# Reading a nanobody interface with SecB

Our target is the preprotein translocase subunit SecB from Bacteroidota: MENNKNNLESGFKINNLLLLESTFSRVINVTFDNPEVVQNIDVDVNVSVNENTVVVTEEIKYNQTFNEIQEVSAIIKMVGVFEKFGDSELDLENFGNINGAAIIFPYIREHLTNLTSKAGLGLIIIPPFNFTKKEK

Our starting binder is a 117-residue nanobody: QVQLAESGGGLVQPGGSLRLSCSASGGGFSISAMGWYRQAPGKQRELVASINLFFGGRTNYADSVKGRFTISRDNVEKRVYLEMNNLKPEDTAVYYCNARVKEDRYWGQGTQVTVSS

Here is the predicted structure of the unmutated complex.
Amino acid sequence: MENNKNNLESGFKINNLLLLESTFSRVINVTFDNPEVVQNIDVDVNVSVNENTVVVTEEIKYNQTFNEIQEVSAIIKMVGVFEKFGDSELDLENFGNINGAAIIFPYIREHLTNLTSKAGLGLIIIPPFNFTKKEK
Amino acid sequence: QVQLAESGGGLVQPGGSLRLSCSASGGGFSISAMGWYRQAPGKQRELVASINLFFGGRTNYADSVKGRFTISRDNVEKRVYLEMNNLKPEDTAVYYCNARVKEDRYWGQGTQVTVSS
């Protein structure tokens, strides 16, 4: 007898998702539409495992610079608390670095987009990030 | 390391059209902008068009090409196109694809565009 247990998501559930830091600043006159504008996005993921609990802290830093002046700066940090259940065979630290990080990322993306939109910078949409590859 | 591959250059008569294509490999998430620059013999390299991938596809054009050239992006890949219409002899140059990663710029090898009868 087949039974659909996909809703249980065998392995993990999300117990908590919290915003830990949201900082944003811009100068009064931000440079738009200039190819010399330098933009940088840094993603940092830290995973802590205790028994069946996986705590994933994810930070995105956005910086925008023109003529060596930082015109826009944002730091957004969130934490996701995941709990293993059932007979999952997954490496908990690997789950945190890949699956946990990927689950948190869209929330940070939306938060940054919200901040930049309110700041009159238009819609800044961070592109998808591949947490399964350690490029660069 | 970002590698850029250009295509689409060639010889065309005044008033004609060409479409340049550039694809990027490497750099991935960190590529914030792509664009086209050109260099005619004896002149400095100059901006033609750029598209900002973080600003939702905002574009910037040199005044000399506004209304004639259109830069666009592939929705799926790090690829950009330059549609060049109503070409003039002064558009003759080597066209270079460019990608920005943080403070660094990466360049293609260039593709020749010649507008002549």

Residues are numbered sequentially along each chain, without an antibody numbering scheme. The site combines a largely polar stretch of the target, from Phe32 to Asn40, with a hydrophobic loop from Leu121 to Phe129. Nearby strands supply Ile41, Val43, Tyr62 and Gln64, and helices supply Phe105 and Thr116.

Every structure and outcome here is computed, with binding judged from predicted interfaces rather than measured. Each design is compared with the best so far, which we call the working design.

## Phe54Ser/Thr59Asn

We begin in the binder's CDR2, where Phe54 rests against the target's Gln39, Ile41 and Pro127, and Thr59 only grazes Asp33.

Predicted binding is sharply reduced, and the complex can no longer be modelled reliably. Losing a large hydrophobic ring is a plausible cause, though the two mutations cannot be separated here. We keep the starting sequence.

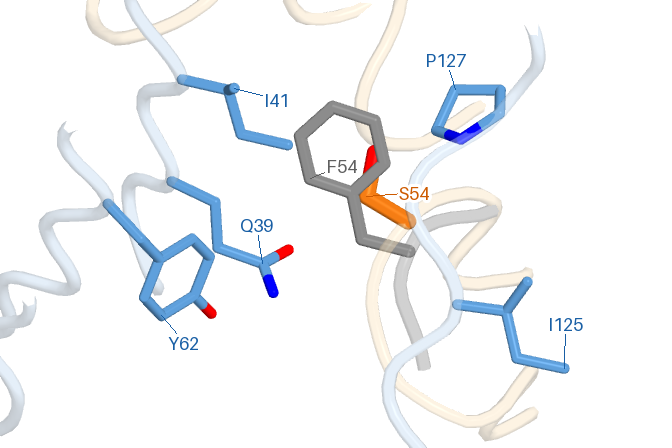
Phe54Ser laid onto the earlier pose near Gln39, Ile41 and Pro127, with the old side chain gray, the new one orange and target residues blue. Dashes in these pictures mark polar contacts in a single prediction; the discussion ignores those that don't recur across predictions.

## Ser32Ala

In CDR1, the binder's Ser32 sits against the target's Gln39. Alanine takes away its hydroxyl group.

The modelled interaction gets weaker, and no dependable pose emerges. The hydroxyl may suit this polar neighbor or help shape the loop, but we have no contacts to check. Serine stays.

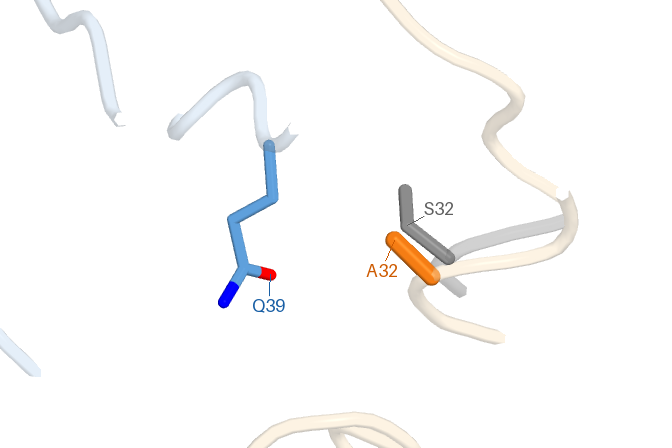
Ser32Ala with the target's Gln39.

## Phe54Val

Now the binder's Phe54 changes alone, trading the ring that meets Gln39, Ile41 and Pro127 for a small, branched hydrophobic group.

Predicted binding is reduced. Val54 retains Gln39 and Pro127, touches Tyr62 and forms a backbone hydrogen bond with Ile125, but loses Ile41. Elsewhere, the binder's Arg100 lets go of Pro35 and Val38. Valine is probably too short to fill the ring's space, and we keep Phe54.

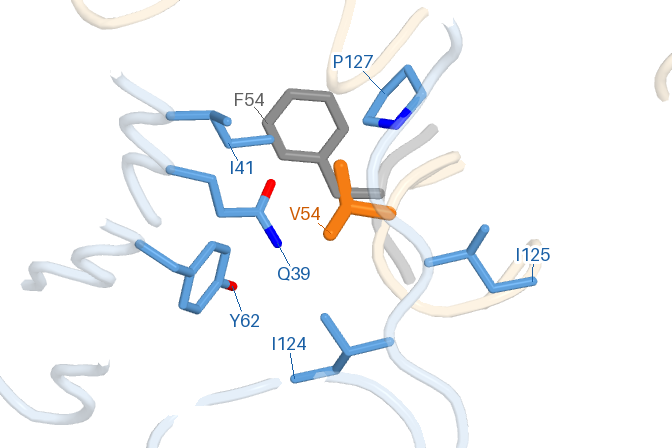
Phe54Val among the target's Gln39, Ile41, Tyr62, Ile125 and Pro127.

## Leu53Phe/Phe55Trp

Both flanking CDR2 residues grow. The binder's Leu53 brushes the target's Ile125, while Phe55 lies against Gln39, Gln64 and Ile124.

The modelled interaction gets much stronger. Phe53 still only skims Ile125, but Trp55 contacts Phe32, Thr116 and the run from Leu121 to Ile124, and hydrogen-bonds to Tyr62 and Gln64. The binder's Phe54 also gains Tyr62 and Ile124.

Tryptophan offers a broad ring system with a hydrogen-bond donor, which seems well matched to a hydrophobic patch with polar edges. For now the credit belongs to the pair, and both enter the working design.

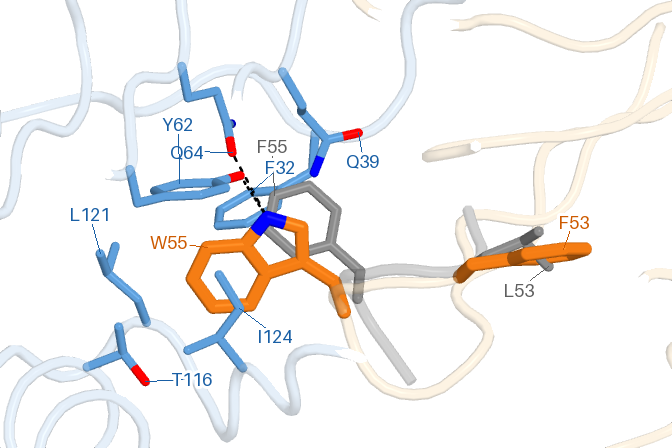
Leu53Phe/Phe55Trp with target residues including Phe32, Tyr62, Gln64, Leu121 and Ile124.

## Arg100Ala

In CDR3, the binder's Arg100 forms a salt bridge with the target's Glu36 and a hydrogen bond to the Pro35 backbone. Alanine can make neither.

Predicted binding is improved. Ala100 has no lasting contact, but other residues adjust. The binder's Arg105 gives up its own Glu36 salt bridge and bonds to the Val37 backbone, while Gly56 gains a backbone hydrogen bond with Leu123. Perhaps removing a bulky, charged side chain lets the loops settle more comfortably. We carry Ala100 forward.

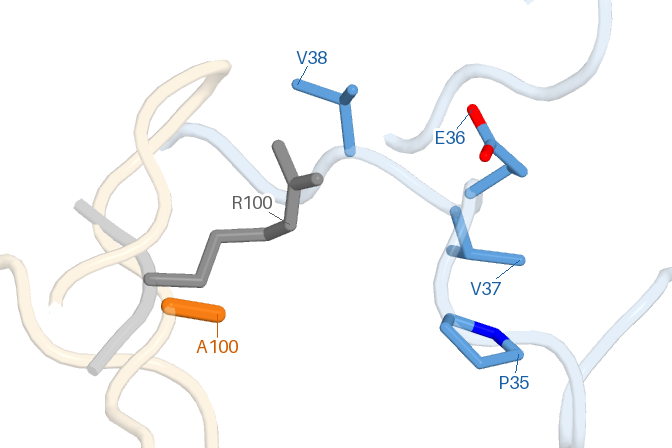
Arg100Ala beside the target's Pro35, Glu36, Val37 and Val38.

## Ser32His

Back in CDR1, a polar ring replaces the binder's small Ser32 next to the target's Gln39.

Predicted binding is essentially unchanged. His32 maintains the contact and adds a hydrogen bond to Gln39, so an extra bond need not bring a net gain. The working design retains serine.

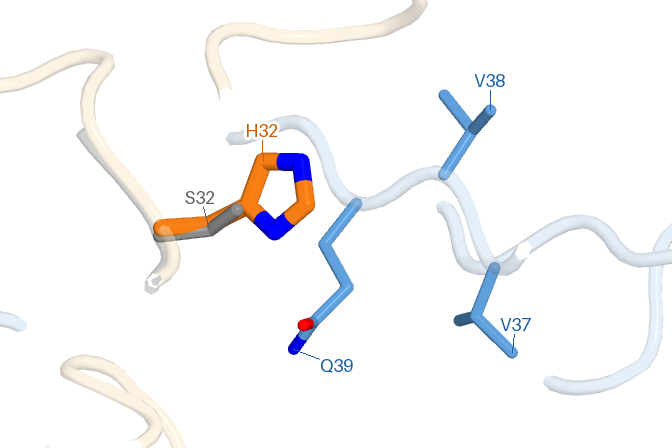
Ser32His near the target's Val37, Val38 and Gln39.

## Phe54Pro

In the working design, Phe54 touches the target's Gln39, Ile41, Tyr62, Ile124 and Pro127, and its backbone hydrogen-bonds with Ile125. Here it becomes proline.

The modelled interaction gets far weaker, leaving no trustworthy pose. Proline removes the aromatic ring, restricts the backbone and has no amide hydrogen to donate, and any of these could matter. Every smaller residue we have seen here accompanies a loss, so Phe54 remains.

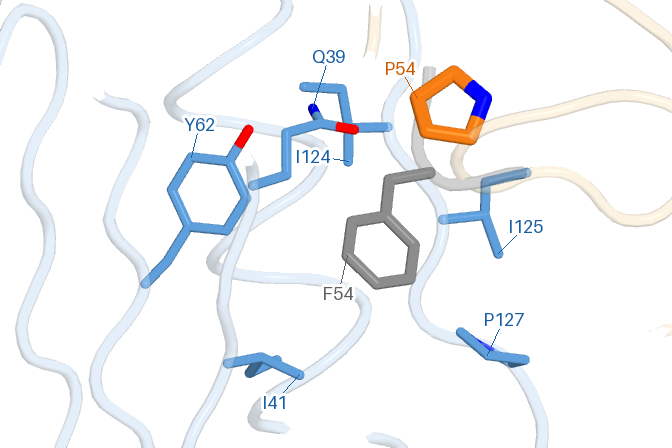
Phe54Pro with the target's Gln39, Ile41, Tyr62, Ile124, Ile125 and Pro127.

## Phe29Tyr/Arg105Lys

The binder's Phe29, in CDR1, nestles among the target's Ile41, Val43, Phe105 and Pro127 to Phe129. Its Arg105, in CDR3, hydrogen-bonds to the backbone of Pro35 and Val37.

With these two conservative mutations, predicted binding is reduced. Tyr29 has no stable contact with the target, Lys105 holds only Pro35, and the bond between binder Gly56 and Leu123 disappears. A hydroxyl may be unwelcome in that hydrophobic pocket, and lysine may span backbone sites less well than arginine. We cannot apportion the loss, and we keep neither mutation.

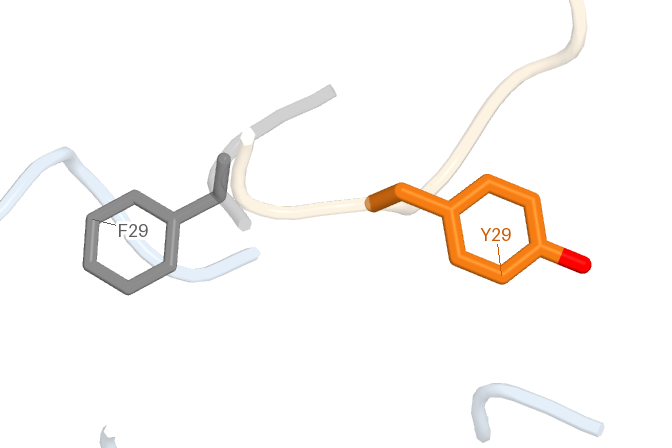
Phe29Tyr, with the old binder laid onto the new pose and no target residue close enough to draw.

## Ser32Arg

Next, the binder's Ser32, beside the target's Gln39, becomes long and positively charged.

We see a large reduction in predicted binding. Arg32 touches Val38 and Gln39 and bonds to the Val37 backbone. However, the binder's Arg105 loses its own bond to Val37, and Arg58 loses a salt bridge with Asp33. The new arginine may be competing with Arg105, and we leave it out.

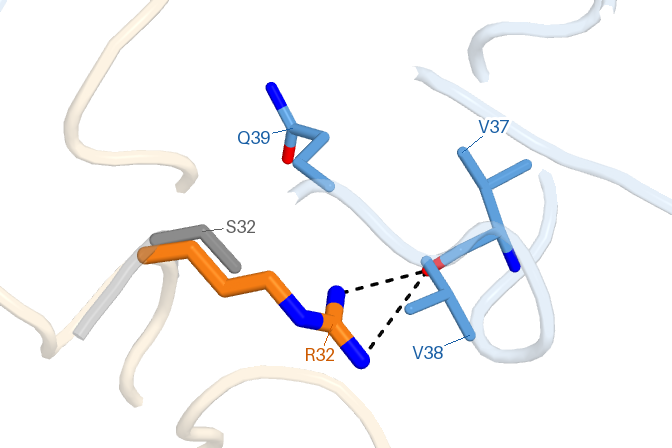
Ser32Arg alongside the target's Val37, Val38 and Gln39.

## Glu103Val/Arg105Glu

In CDR3, the binder's Glu103 leans on the target's Val38, and Arg105 bonds to the Pro35 and Val37 backbone. One loses its charge, and the other has its charge reversed.

The modelled interaction gets much weaker, and the binder's placement becomes uncertain. Glutamate cannot donate arginine's hydrogen bonds and may be repelled by the target's Glu36, although Val103 could also contribute. Both are dropped.

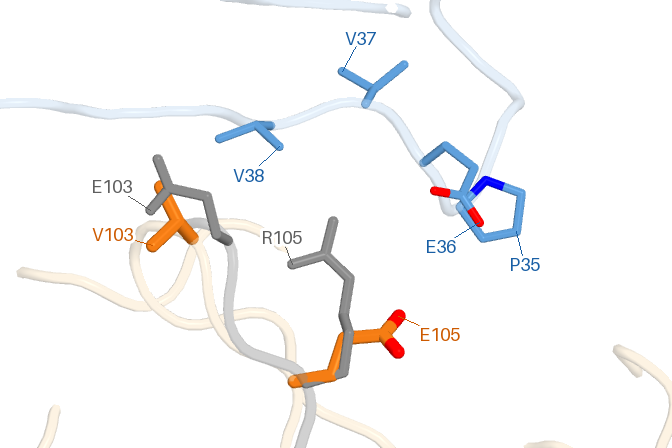
Glu103Val/Arg105Glu laid onto the earlier pose, near target residues Pro35 to Val38.

## Arg105Phe

This time the binder's Arg105 changes alone, exchanging the group that bonds to Pro35 and Val37 for an aromatic ring.

Predicted binding is reduced. Phe105 of the binder makes only glancing contact with Pro35. The exposed backbone here appears to need hydrogen-bond donors, which also fits the lysine and glutamate designs. Arginine stays.

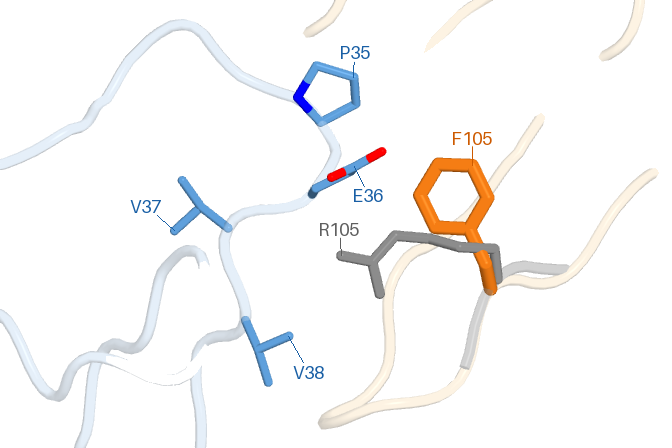
Arg105Phe facing the target's Pro35, Glu36, Val37 and Val38.

## Ser32Asp

Aspartate puts a negative charge where the binder's Ser32 meets the target's Gln39.

The result is a far weaker modelled interaction. Asp32 still touches Gln39, and the binder's Arg58 gains a bond to the Leu121 backbone, but Phe29 loses Ile41, Val43 and the target's Phe105. The charge may disturb CDR1 and draw that ring partly out of its pocket. We do not adopt it.

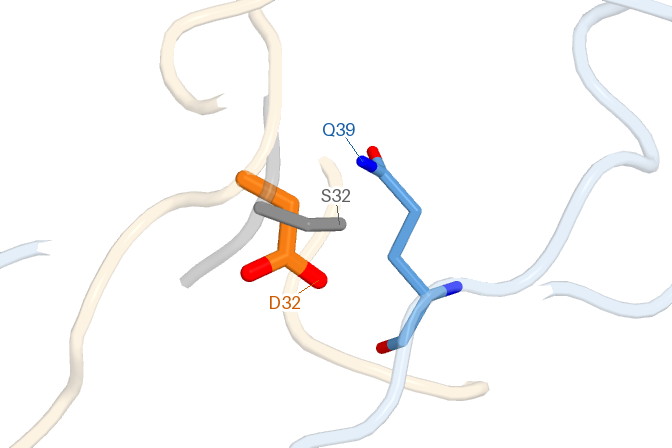
Ser32Asp next to the target's Gln39.

## Ser32Asn

Asparagine offers aspartate's shape without the charge, again replacing the binder's Ser32 against the target's Gln39.

Predicted binding is reduced, though less severely. Asn32 hydrogen-bonds to Gln39, while the binder's Gly56 loses its bond with Leu123. Histidine makes a similar Gln39 bond without a penalty, and the local contacts do not explain the difference. We stay with serine.

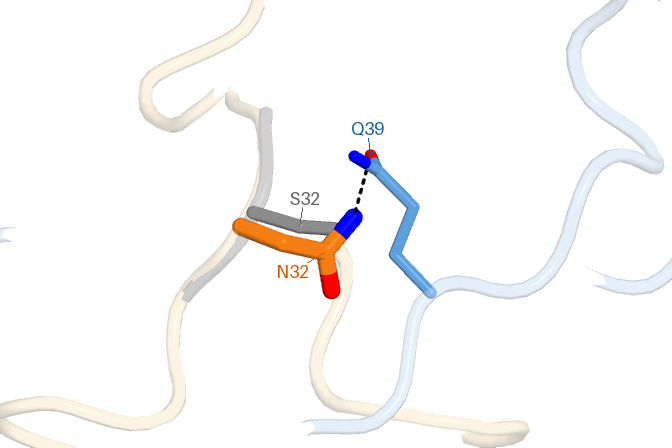
Ser32Asn and the target's Gln39.

## Thr59Val

The binder's Thr59 lies at the fringe of CDR2, in faint contact with the target's Asp33. Valine keeps its shape but lacks the hydroxyl.

The modelled interaction is about as strong as before. Val59 makes no persistent contact, suggesting that the hydroxyl contributes little. The working design is left as it is.

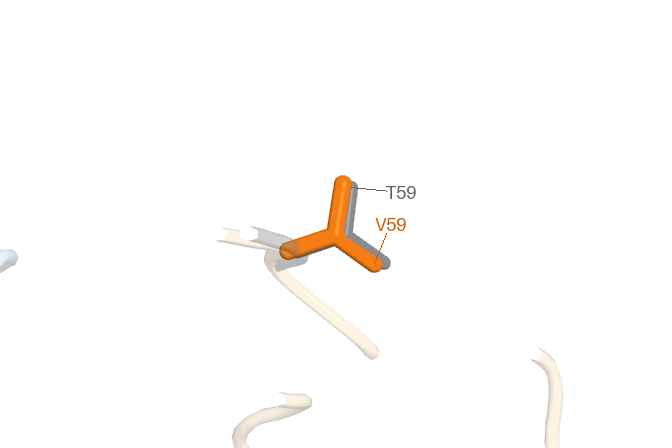
Thr59Val, with no target residue close enough to draw.

## Thr59Arg

Arginine brings length and positive charge to the binder's position 59, where threonine just reaches the target's Asp33.

Again, predicted binding is virtually unchanged. Arg59 only brushes Asp33 and forms no salt bridge, so we keep threonine. This tolerance suggests that Phe54Ser was the more damaging mutation in our first design.

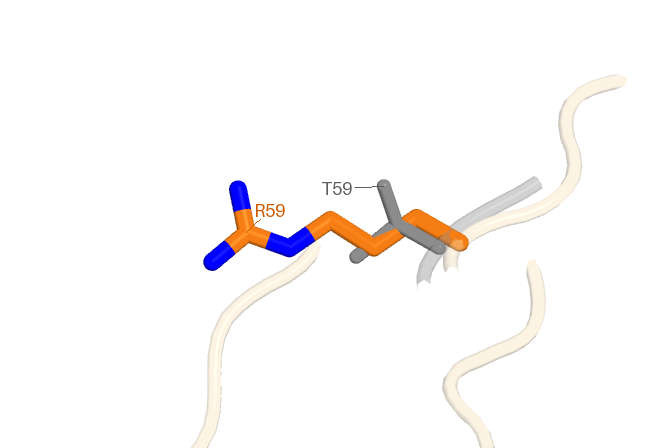
Thr59Arg, shown without target residues because none is close enough.

## Trp55Phe

The binder's Trp55 touches the target's Phe32, Thr116 and Leu121 to Ile124, and bonds to Tyr62 and Gln64. We restore phenylalanine while leaving Phe53 in place.

The modelled interaction gets weaker. Phe55 reaches only Phe32 and Ile124, and the hydrogen bonds vanish. The binder's Phe54 also loses Tyr62 and Ile124, and Gly56 loses its bond with Leu123. This isolates a contribution from tryptophan, which probably helps seat its neighbors too. Trp55 is retained.

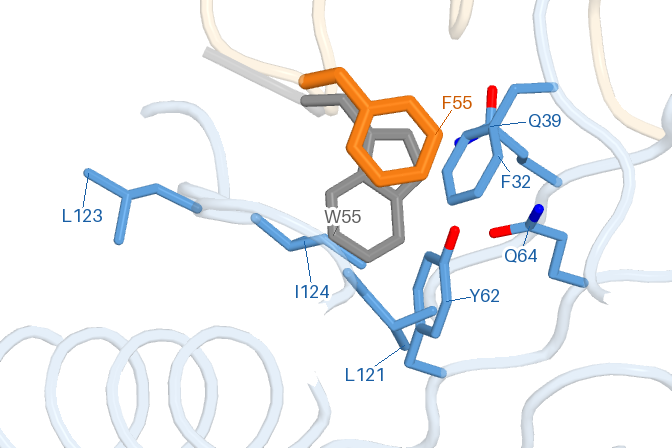
Trp55Phe among target residues including Phe32, Tyr62, Gln64, Leu123 and Ile124.

## Gly56Val

In CDR2, the binder's Gly56 forms a backbone hydrogen bond with the target's Leu123. Valine adds a side chain where there was none.

Predicted binding is improved. Val56 preserves the bond and settles against Leu123 and Ile125. The binder's Arg58 exchanges its Asp33 salt bridge for a bond to the Leu121 backbone, and Phe54 loses Ile124. Valine likely helps by covering hydrophobic surface and favoring an extended backbone. It joins the working design.

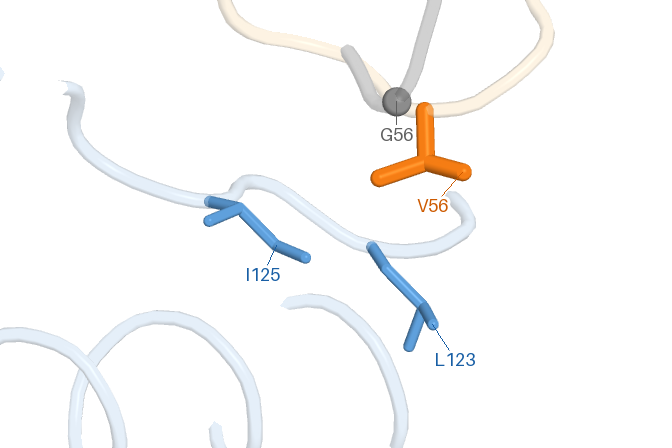
Gly56Val against the target's Leu123 and Ile125.

## What this target wants

The best design overall carries Leu53Phe/Phe55Trp/Gly56Val/Arg100Ala. Its interface is modelled with confidence, and its predicted binding is greatly improved over the start.

Here is its sequence: QVQLAESGGGLVQPGGSLRLSCSASGGGFSISAMGWYRQAPGKQRELVASINFFWVGRTNYADSVKGRFTISRDNVEKRVYLEMNNLKPEDTAVYYCNAAVKEDRYWGQGTQVTVSS

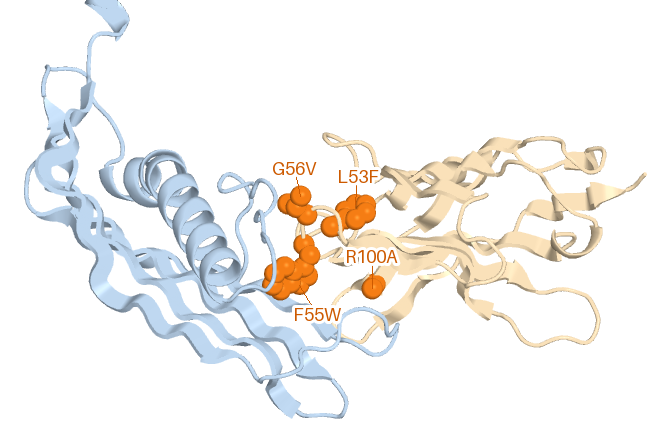
The final complex, with the target pale blue, the binder pale orange and the side chains that differ from the start as orange spheres.

The predictions favor a hydrophobic CDR2 running along the target's Leu121 to Pro127 segment, with backbone hydrogen bonds to Leu123 and Ile125. They favor phenylalanine at binder position 54, tryptophan at 55 for its breadth and its bonds to Tyr62 and Gln64, and valine at 56. Phe53 comes along, but its own value is untested.

In CDR1, Phe29 fills the pocket around the target's Ile41, Val43 and Phe105 and looks worth preserving, though it is never changed alone. In CDR3, the models prefer Arg105 bonding to the Pro35 and Val37 backbone, and alanine over arginine at 100, even at the cost of salt bridges to Glu36.

Position 32 accepts serine or histidine, and position 59 tolerates valine or arginine without benefit. The predictions argue against shrinking the rings at 54 and 55, stripping the hydrogen-bond donors from 105, and placing alanine, asparagine or especially a charged residue at 32.